Mutating a minibinder against a fungal FAS1 domain-containing protein

The target was a FAS1 domain-containing protein from leotiomyceta, or possibly one domain of it. The site lay mainly on helices and loops near its C-terminus.

Target sequence: MLSWSSLFLLATSALTLATPLRTRDAGTTLLVNDLLRLDRAIRTITYAAGNYTGGQAAYQPIRESFAEVNRTNRIAYYDAMTIDPQNFAESNQIIAVVANPIAPDITQAVNALIAKKALIDAAGLSKETADGLNLISYDHDTLSLEAVAPKLDPTTIPIAAGPVLQIDLDWRRGVVAFGGVPLAPITM

The starting 64-residue minibinder had no reliably modelled position on the target. Its sequence was: MKKPKKIIEFEAKKSKEDVFELFRKAFRKVLEELPDGDLPEYRISGVKIEKTSDGDYKFTFILS

A model of the two together, with the target as the first chain:
């Protein structure tokens, strides 16, 4: 007997393949792709810090990684300002990327920098590191609170709270670790 | 079993503010409760959001 299970399996496969990407997802896709590029930039901090052997000249890759995070964050900011409001499913796709991989990758980047604190301090680069982390923290706050959150479905805002806060805590922890004073939270 | 290092609560009146403003206020509250000196590696181990009997929201953040 060509089983009922065989017909069911083919139907589910065809349904999955026949589900087109919605054209309304263009804003979701744009922002998700921007956030994934930002994540790759964050991972370059981890790599650069891991390879840092001390001194002024060897710090240049860390400096470049900070600049790349700023650049990719600001692209995401301006693109988020342009997109239409996102529905529940679209909002959850955006939040999911922030929760994983971005939040844990930021924790790892900050830890990698702190692991090199003795070398950075000895090179006289603590202030530059703290200032760079403060700018990144400012860019995170503006991206999250000014650009992205107003586009999310309001029912998903509480879902975003944990990941966004985790990210801010980690950047501020880095600032303090290098002797900086964290910037005040932005007010709107 | 690990005890939380800090528990931060924020209560908000929904009838006067949208959820975006509540999120911003809750976020600001947590940051204001942080110590001024060295910051440990906090992990957000729990976020609880409750609707109170009056229809207001209560945010609870568990830092471990």
């Amino acid at each position: 007997m060509l089983s009922w299970s065989s017909l069911f399996l083919l139907a589910t496969s065809a349904l999955t393949l026949a589900t087109p990407l919605r054209t309304r997802d263009a804003g979701t896709t744009l922002l998700v792709n921007d956030l994934l590029r930002l994540d790759r930039a964050i991972r370059t901090i981890t790599y650069a810090a891991g390879n840092y052997t001390g001194g002024q000249a060897a710090y240049q890759p860390i400096r470049e990684s900070f600049a790349e995070v700023n650049r990719t964050n600001r692209i995401a900011y301006y693109d988020a300002m342009t997109i239409d409001p996102q529905n529940f499913a679209e909002s959850n796709q955006i939040i999911a990327v922030v929760a994983n991989p971005i939040a844990p990758d930021i924790t790892q980047a900050v830890n990698a920098l702190i692991a090199k604190k003795a070398l950075i301090d000895a090179a006289g680069l603590s202030k530059e590191t703290a200032d760079g982390l403060n700018l990144i923290s400012y860019d995170h706050d503006t991206l999250s609170l000014e650009a992205v959150a107003p586009k999310l479905d309001p029912t998903t805002i509480p879902i975003a709270a944990g990941p966004v806060l985790q990210i801010d805590l980690d950047w501020r922890r880095g600032v303090v670790a290098f002797g900086g004073v964290p910037l005040a939270p932005i007010t709107m | 079993m690990k005890k939380p290092k800090k528990i931060i609560e924020f209560e908000a009146k929904k009838s006067k503010e949208d959820v975006f403003e509540l999120f911003r206020k809750a976020f600001r509250k947590v940051l204001e409760e942080l110590p001024d000196g060295d910051l440990p590696e906090y992990r957000i181990s729990g976020v609880k959001i409750e609707k109170t009997s009056d229809g207001d929201y209560k945010f609870t953040f568990i830092l471990s």

All structures and binding changes here came from prediction, not measurement. Each trial built on the best design so far, called the working design. Residues are the binder's unless marked as the target's.

1. Arg28Lys seemed to leave predicted affinity about where it was. The lysine, in the first helix, rested against target Pro185 and Thr187, but this swap of one positive side chain for another brought no clear benefit and was not kept.

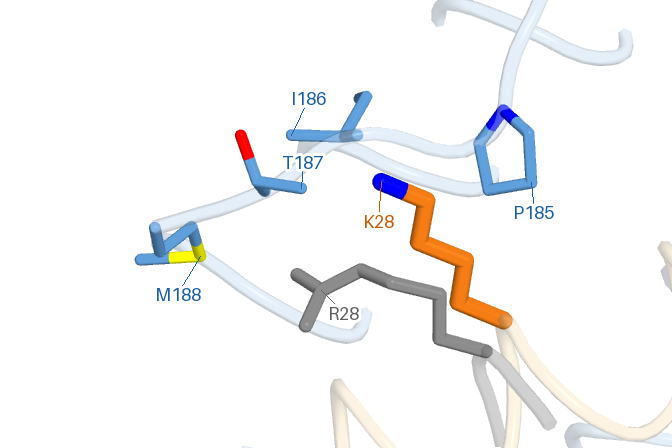
Arg28Lys near target Pro185, Ile186, Thr187 and Met188, with the old side chain gray, the new one orange and target residues blue. Dashes in these pictures mark polar contacts in a single prediction; the text goes by what most predictions agree on, which may be fewer bonds.

2. With Leu34Glu, Leu39Ile and Ile44Lys, predicted binding dropped. Neither design docked convincingly, so contacts could not explain the loss. Charges replaced hydrophobic side chains at loop position 34 and strand position 44, which may have hurt packing. The starting design stayed.

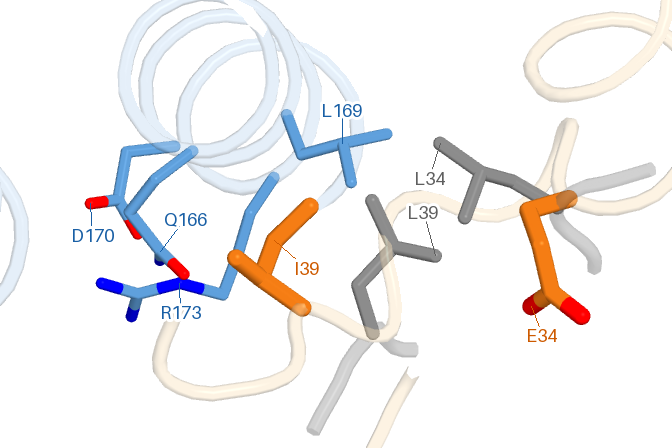
Leu39Ile and Leu34Glu near target Gln166, Leu169, Asp170 and Arg173, with the old binder overlaid on the new pose.

3. The binding prediction for Arg28Lys, Pro40Met and Ile44Val was a gain. The binder now had a defined pose. Val44, in the second strand, lay against target Leu165 and Gln166 and made a backbone hydrogen bond to the latter. Lys28 met target Thr187, while Met40, in the second helix, grazed target Arg173. Since Arg28Lys alone had been neutral, one or both of the other mutations probably mattered. All three were kept.

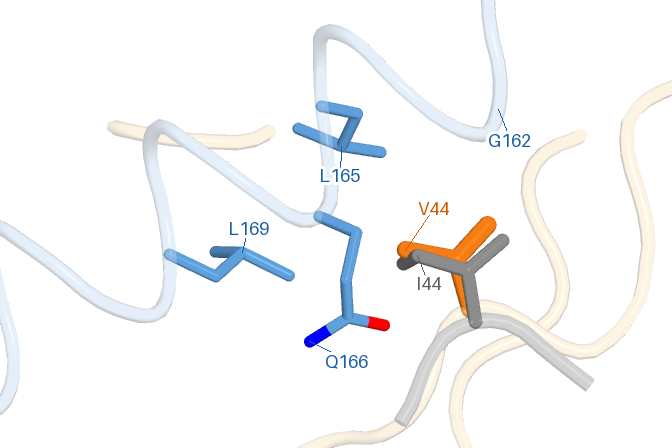
Ile44Val beside target Gly162, Leu165, Gln166 and Leu169.

4. Arg24Lys and Arg43Lys rendered the binder, as modelled, about as potent at binding as the working design. Arg24 had hydrogen-bonded to the backbone of target Leu145, whereas lysine simply leaned on that residue. Arg43 had made a hydrogen bond to target Thr107 and a salt bridge to target Asp170, and lysine kept neither. Either those bonds were worth little or the mutations offset each other. The pair was not adopted.

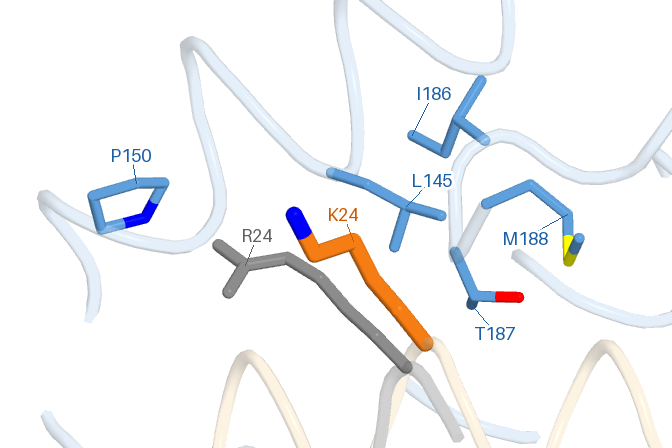
Arg24Lys with target Leu145, Pro150 and Met188.

5. Leu39Gln, Phe61Met and Leu63Val appeared to leave predicted affinity far lower. Leu39 had touched target Val176, while on the third strand Phe61 had rested on target Leu165 and Leu63 had brushed it. With one of these made polar and two made smaller, no dependable pose remained, perhaps for lack of hydrophobic packing. The working design stood.

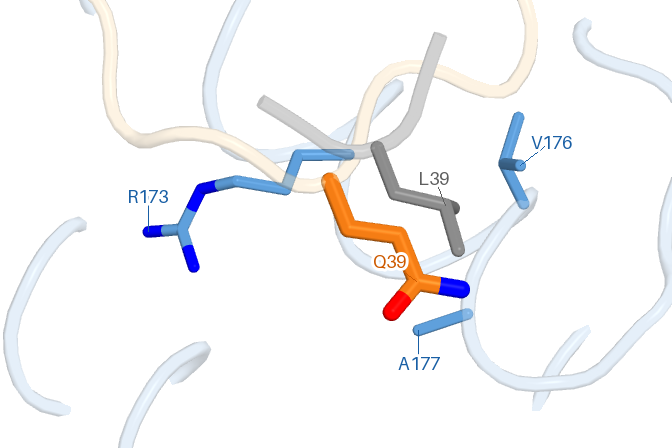
Leu39Gln near target Arg173, Val176 and Ala177.

6. Given Arg24Lys and Phe27Ile, computed binding rose. Lys24 lay along target Leu145 and Met188 and formed a salt bridge with target Glu146, a good use of lysine's greasy stem and charged tip. Ile27 retained target Leu165 but gave up the ring's contacts with target Val164 and Asp168, and Phe23 now reached that valine. The smaller side chain may have let the first helix settle better, though neither mutation was tested alone. Both were carried forward.

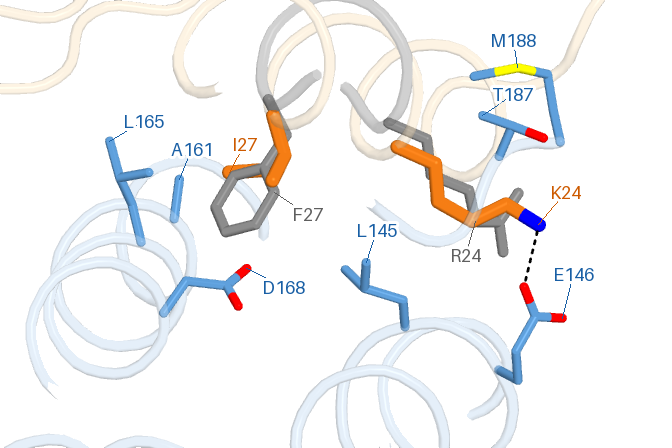
Arg24Lys and Phe27Ile among target Leu145, Glu146, Leu165, Asp168 and Met188.

7. The computed verdict on Lys24Tyr, Val44Ala and Phe61Leu was a large loss of binding. The pose became uncertain. Tyrosine could not replace the salt bridge to target Glu146, and the other two mutations shrank side chains that had bordered target Leu165. Any of these could have been responsible, and all were discarded.

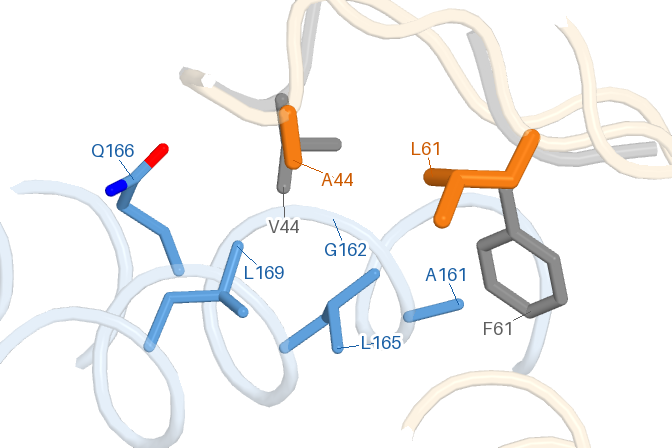
Val44Ala and Phe61Leu near target Gly162, Leu165 and Gln166, with the variant overlaid on the earlier pose.

8. Leu39Phe and Leu63Tyr were predicted to make the binder much less potent at binding than the working design. Leu39 had sat against target Arg172, and Leu63 had only skimmed target Leu165. With both aromatic, the binder had no convincing placement, possibly because the rings crowded the interface or its own core. Neither was kept.

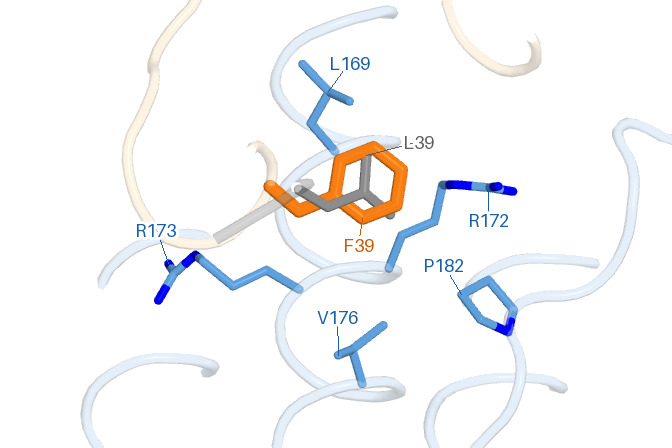
Leu39Phe with target Leu169, Arg172, Arg173, Val176 and Pro182.

9. Glu17Asp and Lys25Glu seemed to leave modelled affinity lower. Loop position 17 made no lasting target contact in either form. Lys25 had touched target Met188, which the shorter glutamate did not. Phe20 also lost target Pro154 and Ile49 lost target Ile157, although other contacts formed. The charge reversal was the likelier cause, and the working design was unchanged.

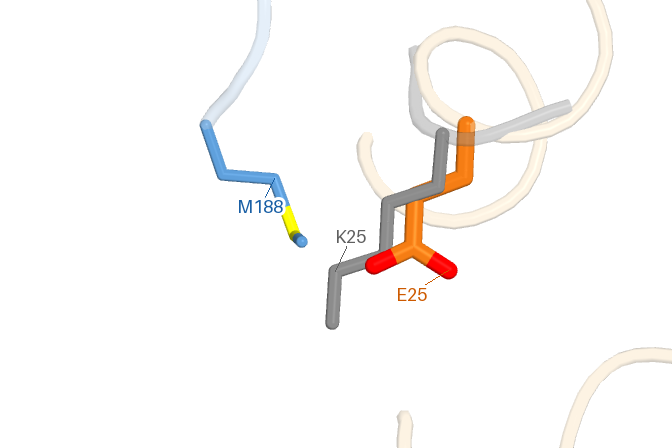
Lys25Glu beside target Met188.

10. With Lys24Arg and Arg43Pro, expected binding fell steeply. No reliable pose survived. Arginine at 24 had been compatible with docking earlier, so suspicion fell on the proline. It removed the side chain that bonded to target Thr107 and Asp170 and, lacking a backbone NH, may have distorted the strand next to Val44. Both were dropped.

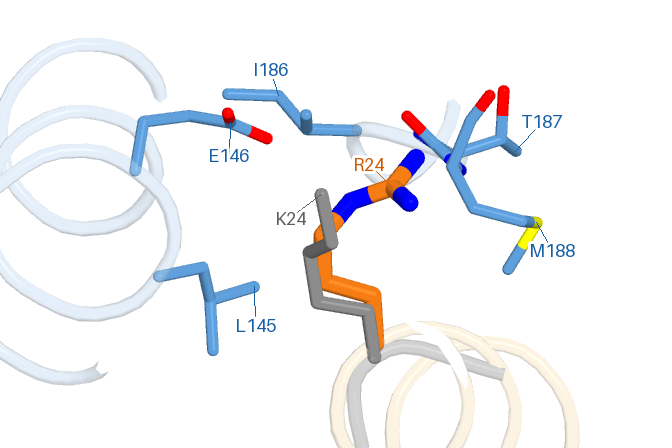
Lys24Arg near target Leu145, Glu146 and Met188, with the variant overlaid on the earlier pose.

11. The binding prediction for Thr52Asn was a large gain. Neither residue at this second-strand position held a target contact, so direct interactions did not explain it. Elsewhere, Glu32, Leu34 and Asp36 newly met target Pro185, Leu169 and Val176, respectively, suggesting an indirect effect on the binder's shape or seating. Asn52 joined the working design.

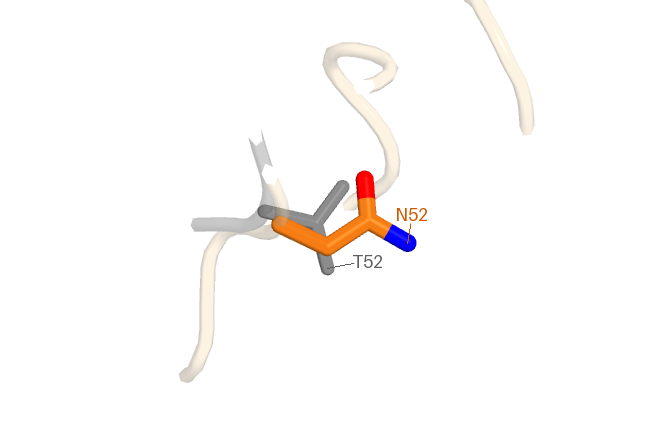
Thr52Asn, with no target residue near enough to be drawn.

12. Val30Leu and Arg43Asn rendered the binder far weaker in predicted binding than the working design. Val30 had contacted target Leu165, where a larger leucine may not have fitted. Asparagine was neutral and probably too short to reproduce arginine's links to target Thr107 and Asp170. The variant lacked a trustworthy pose and was set aside.

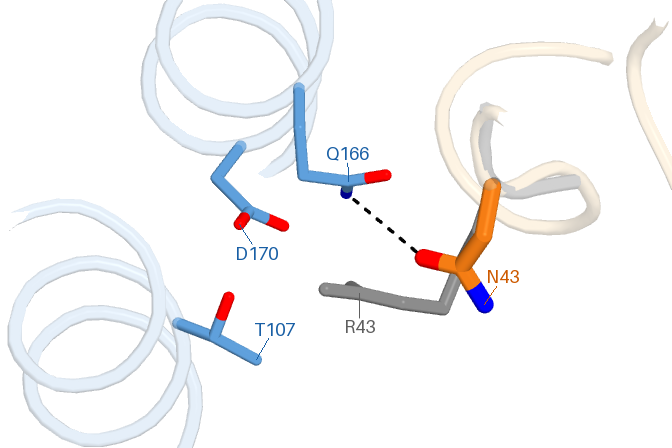
Arg43Asn with target Thr107, Gln166 and Asp170.

13. Lys28Glu appeared to leave computed affinity much lower. Glutamate kept lysine's contacts with target Pro185 and Thr187 and even added a hydrogen bond to the threonine. However, the binder shifted: Lys24, Leu31 and Asp36 lost target Met188, Pro185 and Val176, respectively, and Glu41 came near the like-charged target Asp170. The charge reversal seemingly cost more across the interface than it earned locally, and Lys28 stayed.

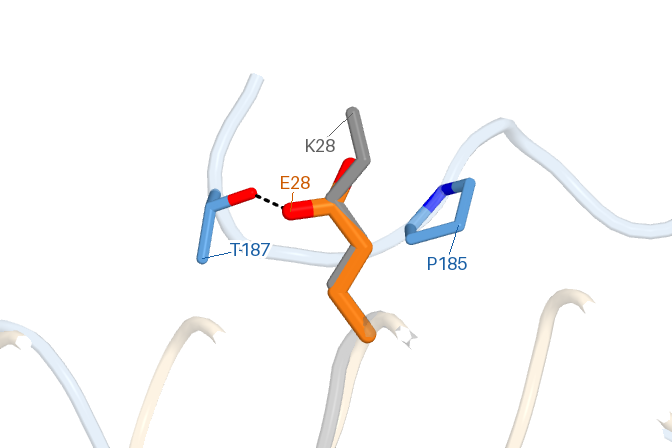
Lys28Glu beside target Pro185 and Thr187.

14. Given Phe20Trp, Lys28Gln and Leu39Asp, modelled binding dropped sharply. Trp20 occupied much the same patch as phenylalanine and hydrogen-bonded to the backbone of target Ala149, while Gln28 still touched target Pro185. Asp39, however, lost leucine's hold on target Leu169, Arg172 and Arg173. Those arginines may have served mainly as a nonpolar surface through their stems, although the other mutations could have shared the blame. None was retained.

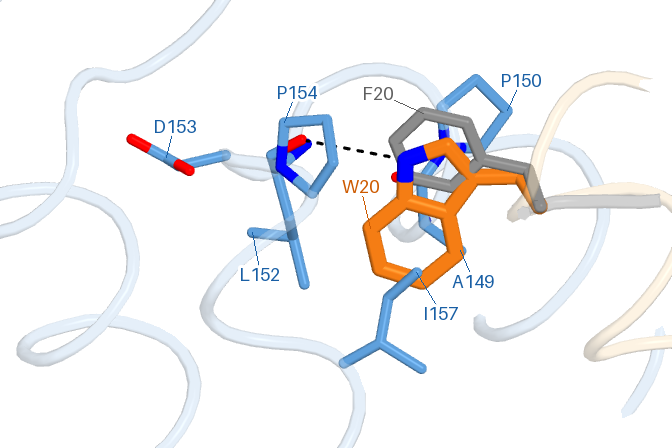
Phe20Trp among target Ala149, Pro150, Leu152, Pro154 and Ile157.

15. The computed verdict on Leu39Phe and Phe61Asn was a large loss of binding. Phe39 kept leucine's partners and added target Pro182, and Asn61 still reached target Leu165. Yet Ile27 lost that same leucine, and Leu34 lost target Leu169. A polar residue in the hydrophobic cluster, or extra bulk at 39, may have disturbed neighboring packing. The working design remained.

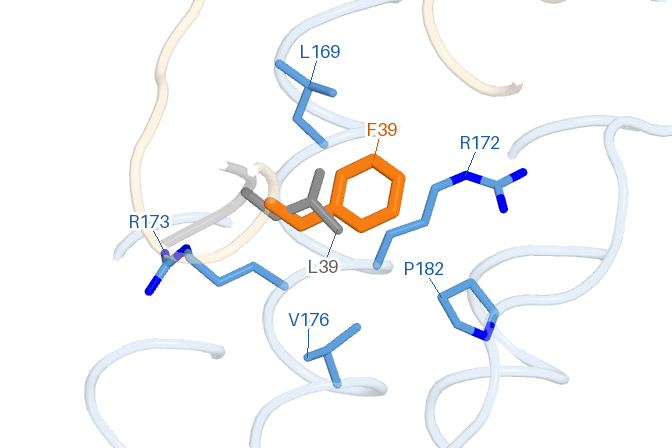
Leu39Phe near target Leu169, Arg172, Arg173, Val176 and Pro182.

16. Phe20Gln and Asp36Glu were predicted to make the binder more potent at binding than the working design. Gln20 preserved the ring's contacts with target Ala149, Pro150, Pro154 and Ile157, and added a hydrogen bond to the backbone of target Leu152. Loops often leave backbone groups free for such a partner. The longer Glu36 reached target Pro182 as well as Val176. Val19, Phe23 and Ile27 also gained contacts, while Lys28 left target Thr187. Credit could not be divided between the mutations, and both were kept.

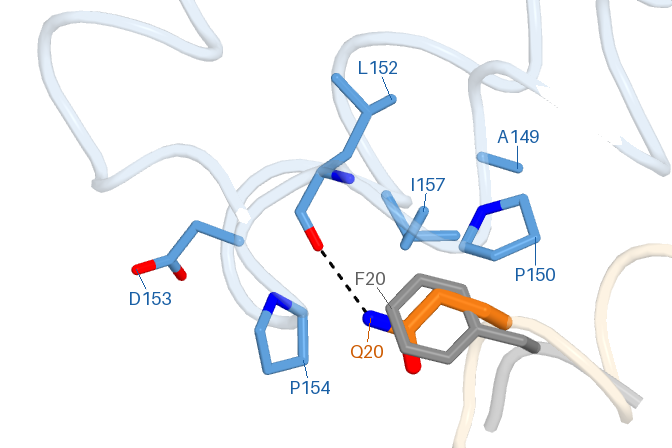
Phe20Gln among target Ala149, Pro150, Leu152, Pro154 and Ile157.

The best design overall came from trial 16 and carried Phe20Gln, Arg24Lys, Phe27Ile, Arg28Lys, Asp36Glu, Pro40Met, Ile44Val and Thr52Asn. It had a confidently modelled interface and far better predicted binding than the start.

Final sequence: MKKPKKIIEFEAKKSKEDVQELFKKAIKKVLEELPEGDLMEYRVSGVKIEKNSDGDYKFTFILS

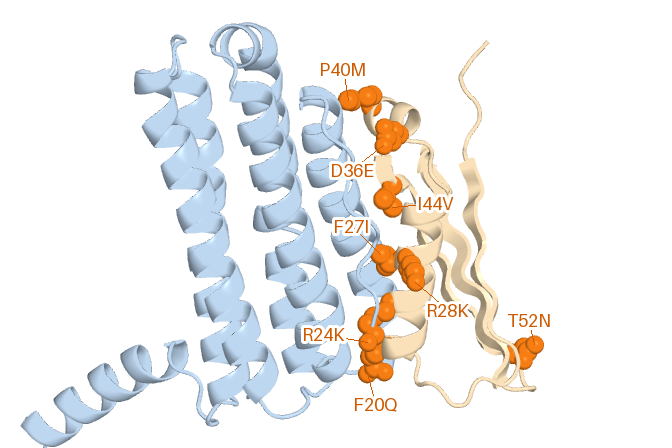
The final complex, with the target pale blue, the binder pale orange and side chains that differ from the start as orange spheres.

The predictions favored a hydrophobic cluster around target Leu165, supplied by Ile27, Val30, Val44 and Phe61. Val19, Phe23, Val47 and Ile49 extended it toward target Ile157 and Ala161, while the aliphatic Leu31, Leu39 and Met40 covered the region around target Arg172 and Arg173. Around this center, the favored design used long polar side chains: glutamine at 20 to reach the target backbone, lysines at 24 and 28, glutamate at 36, and arginine at 43 facing target Asp170, though lysine there was tolerated in one pairing. Asparagine was strongly preferred over threonine at 52, away from the interface.

The clearest thing to avoid was glutamate at 28. With less certainty, because the mutations came in groups, the predictions also disfavored polar or aromatic residues at 39, smaller replacements for Phe61, alanine or lysine at 44, proline or asparagine at 43, and glutamate at 25. An added hydrogen bond did not ensure a predicted gain when packing elsewhere was lost.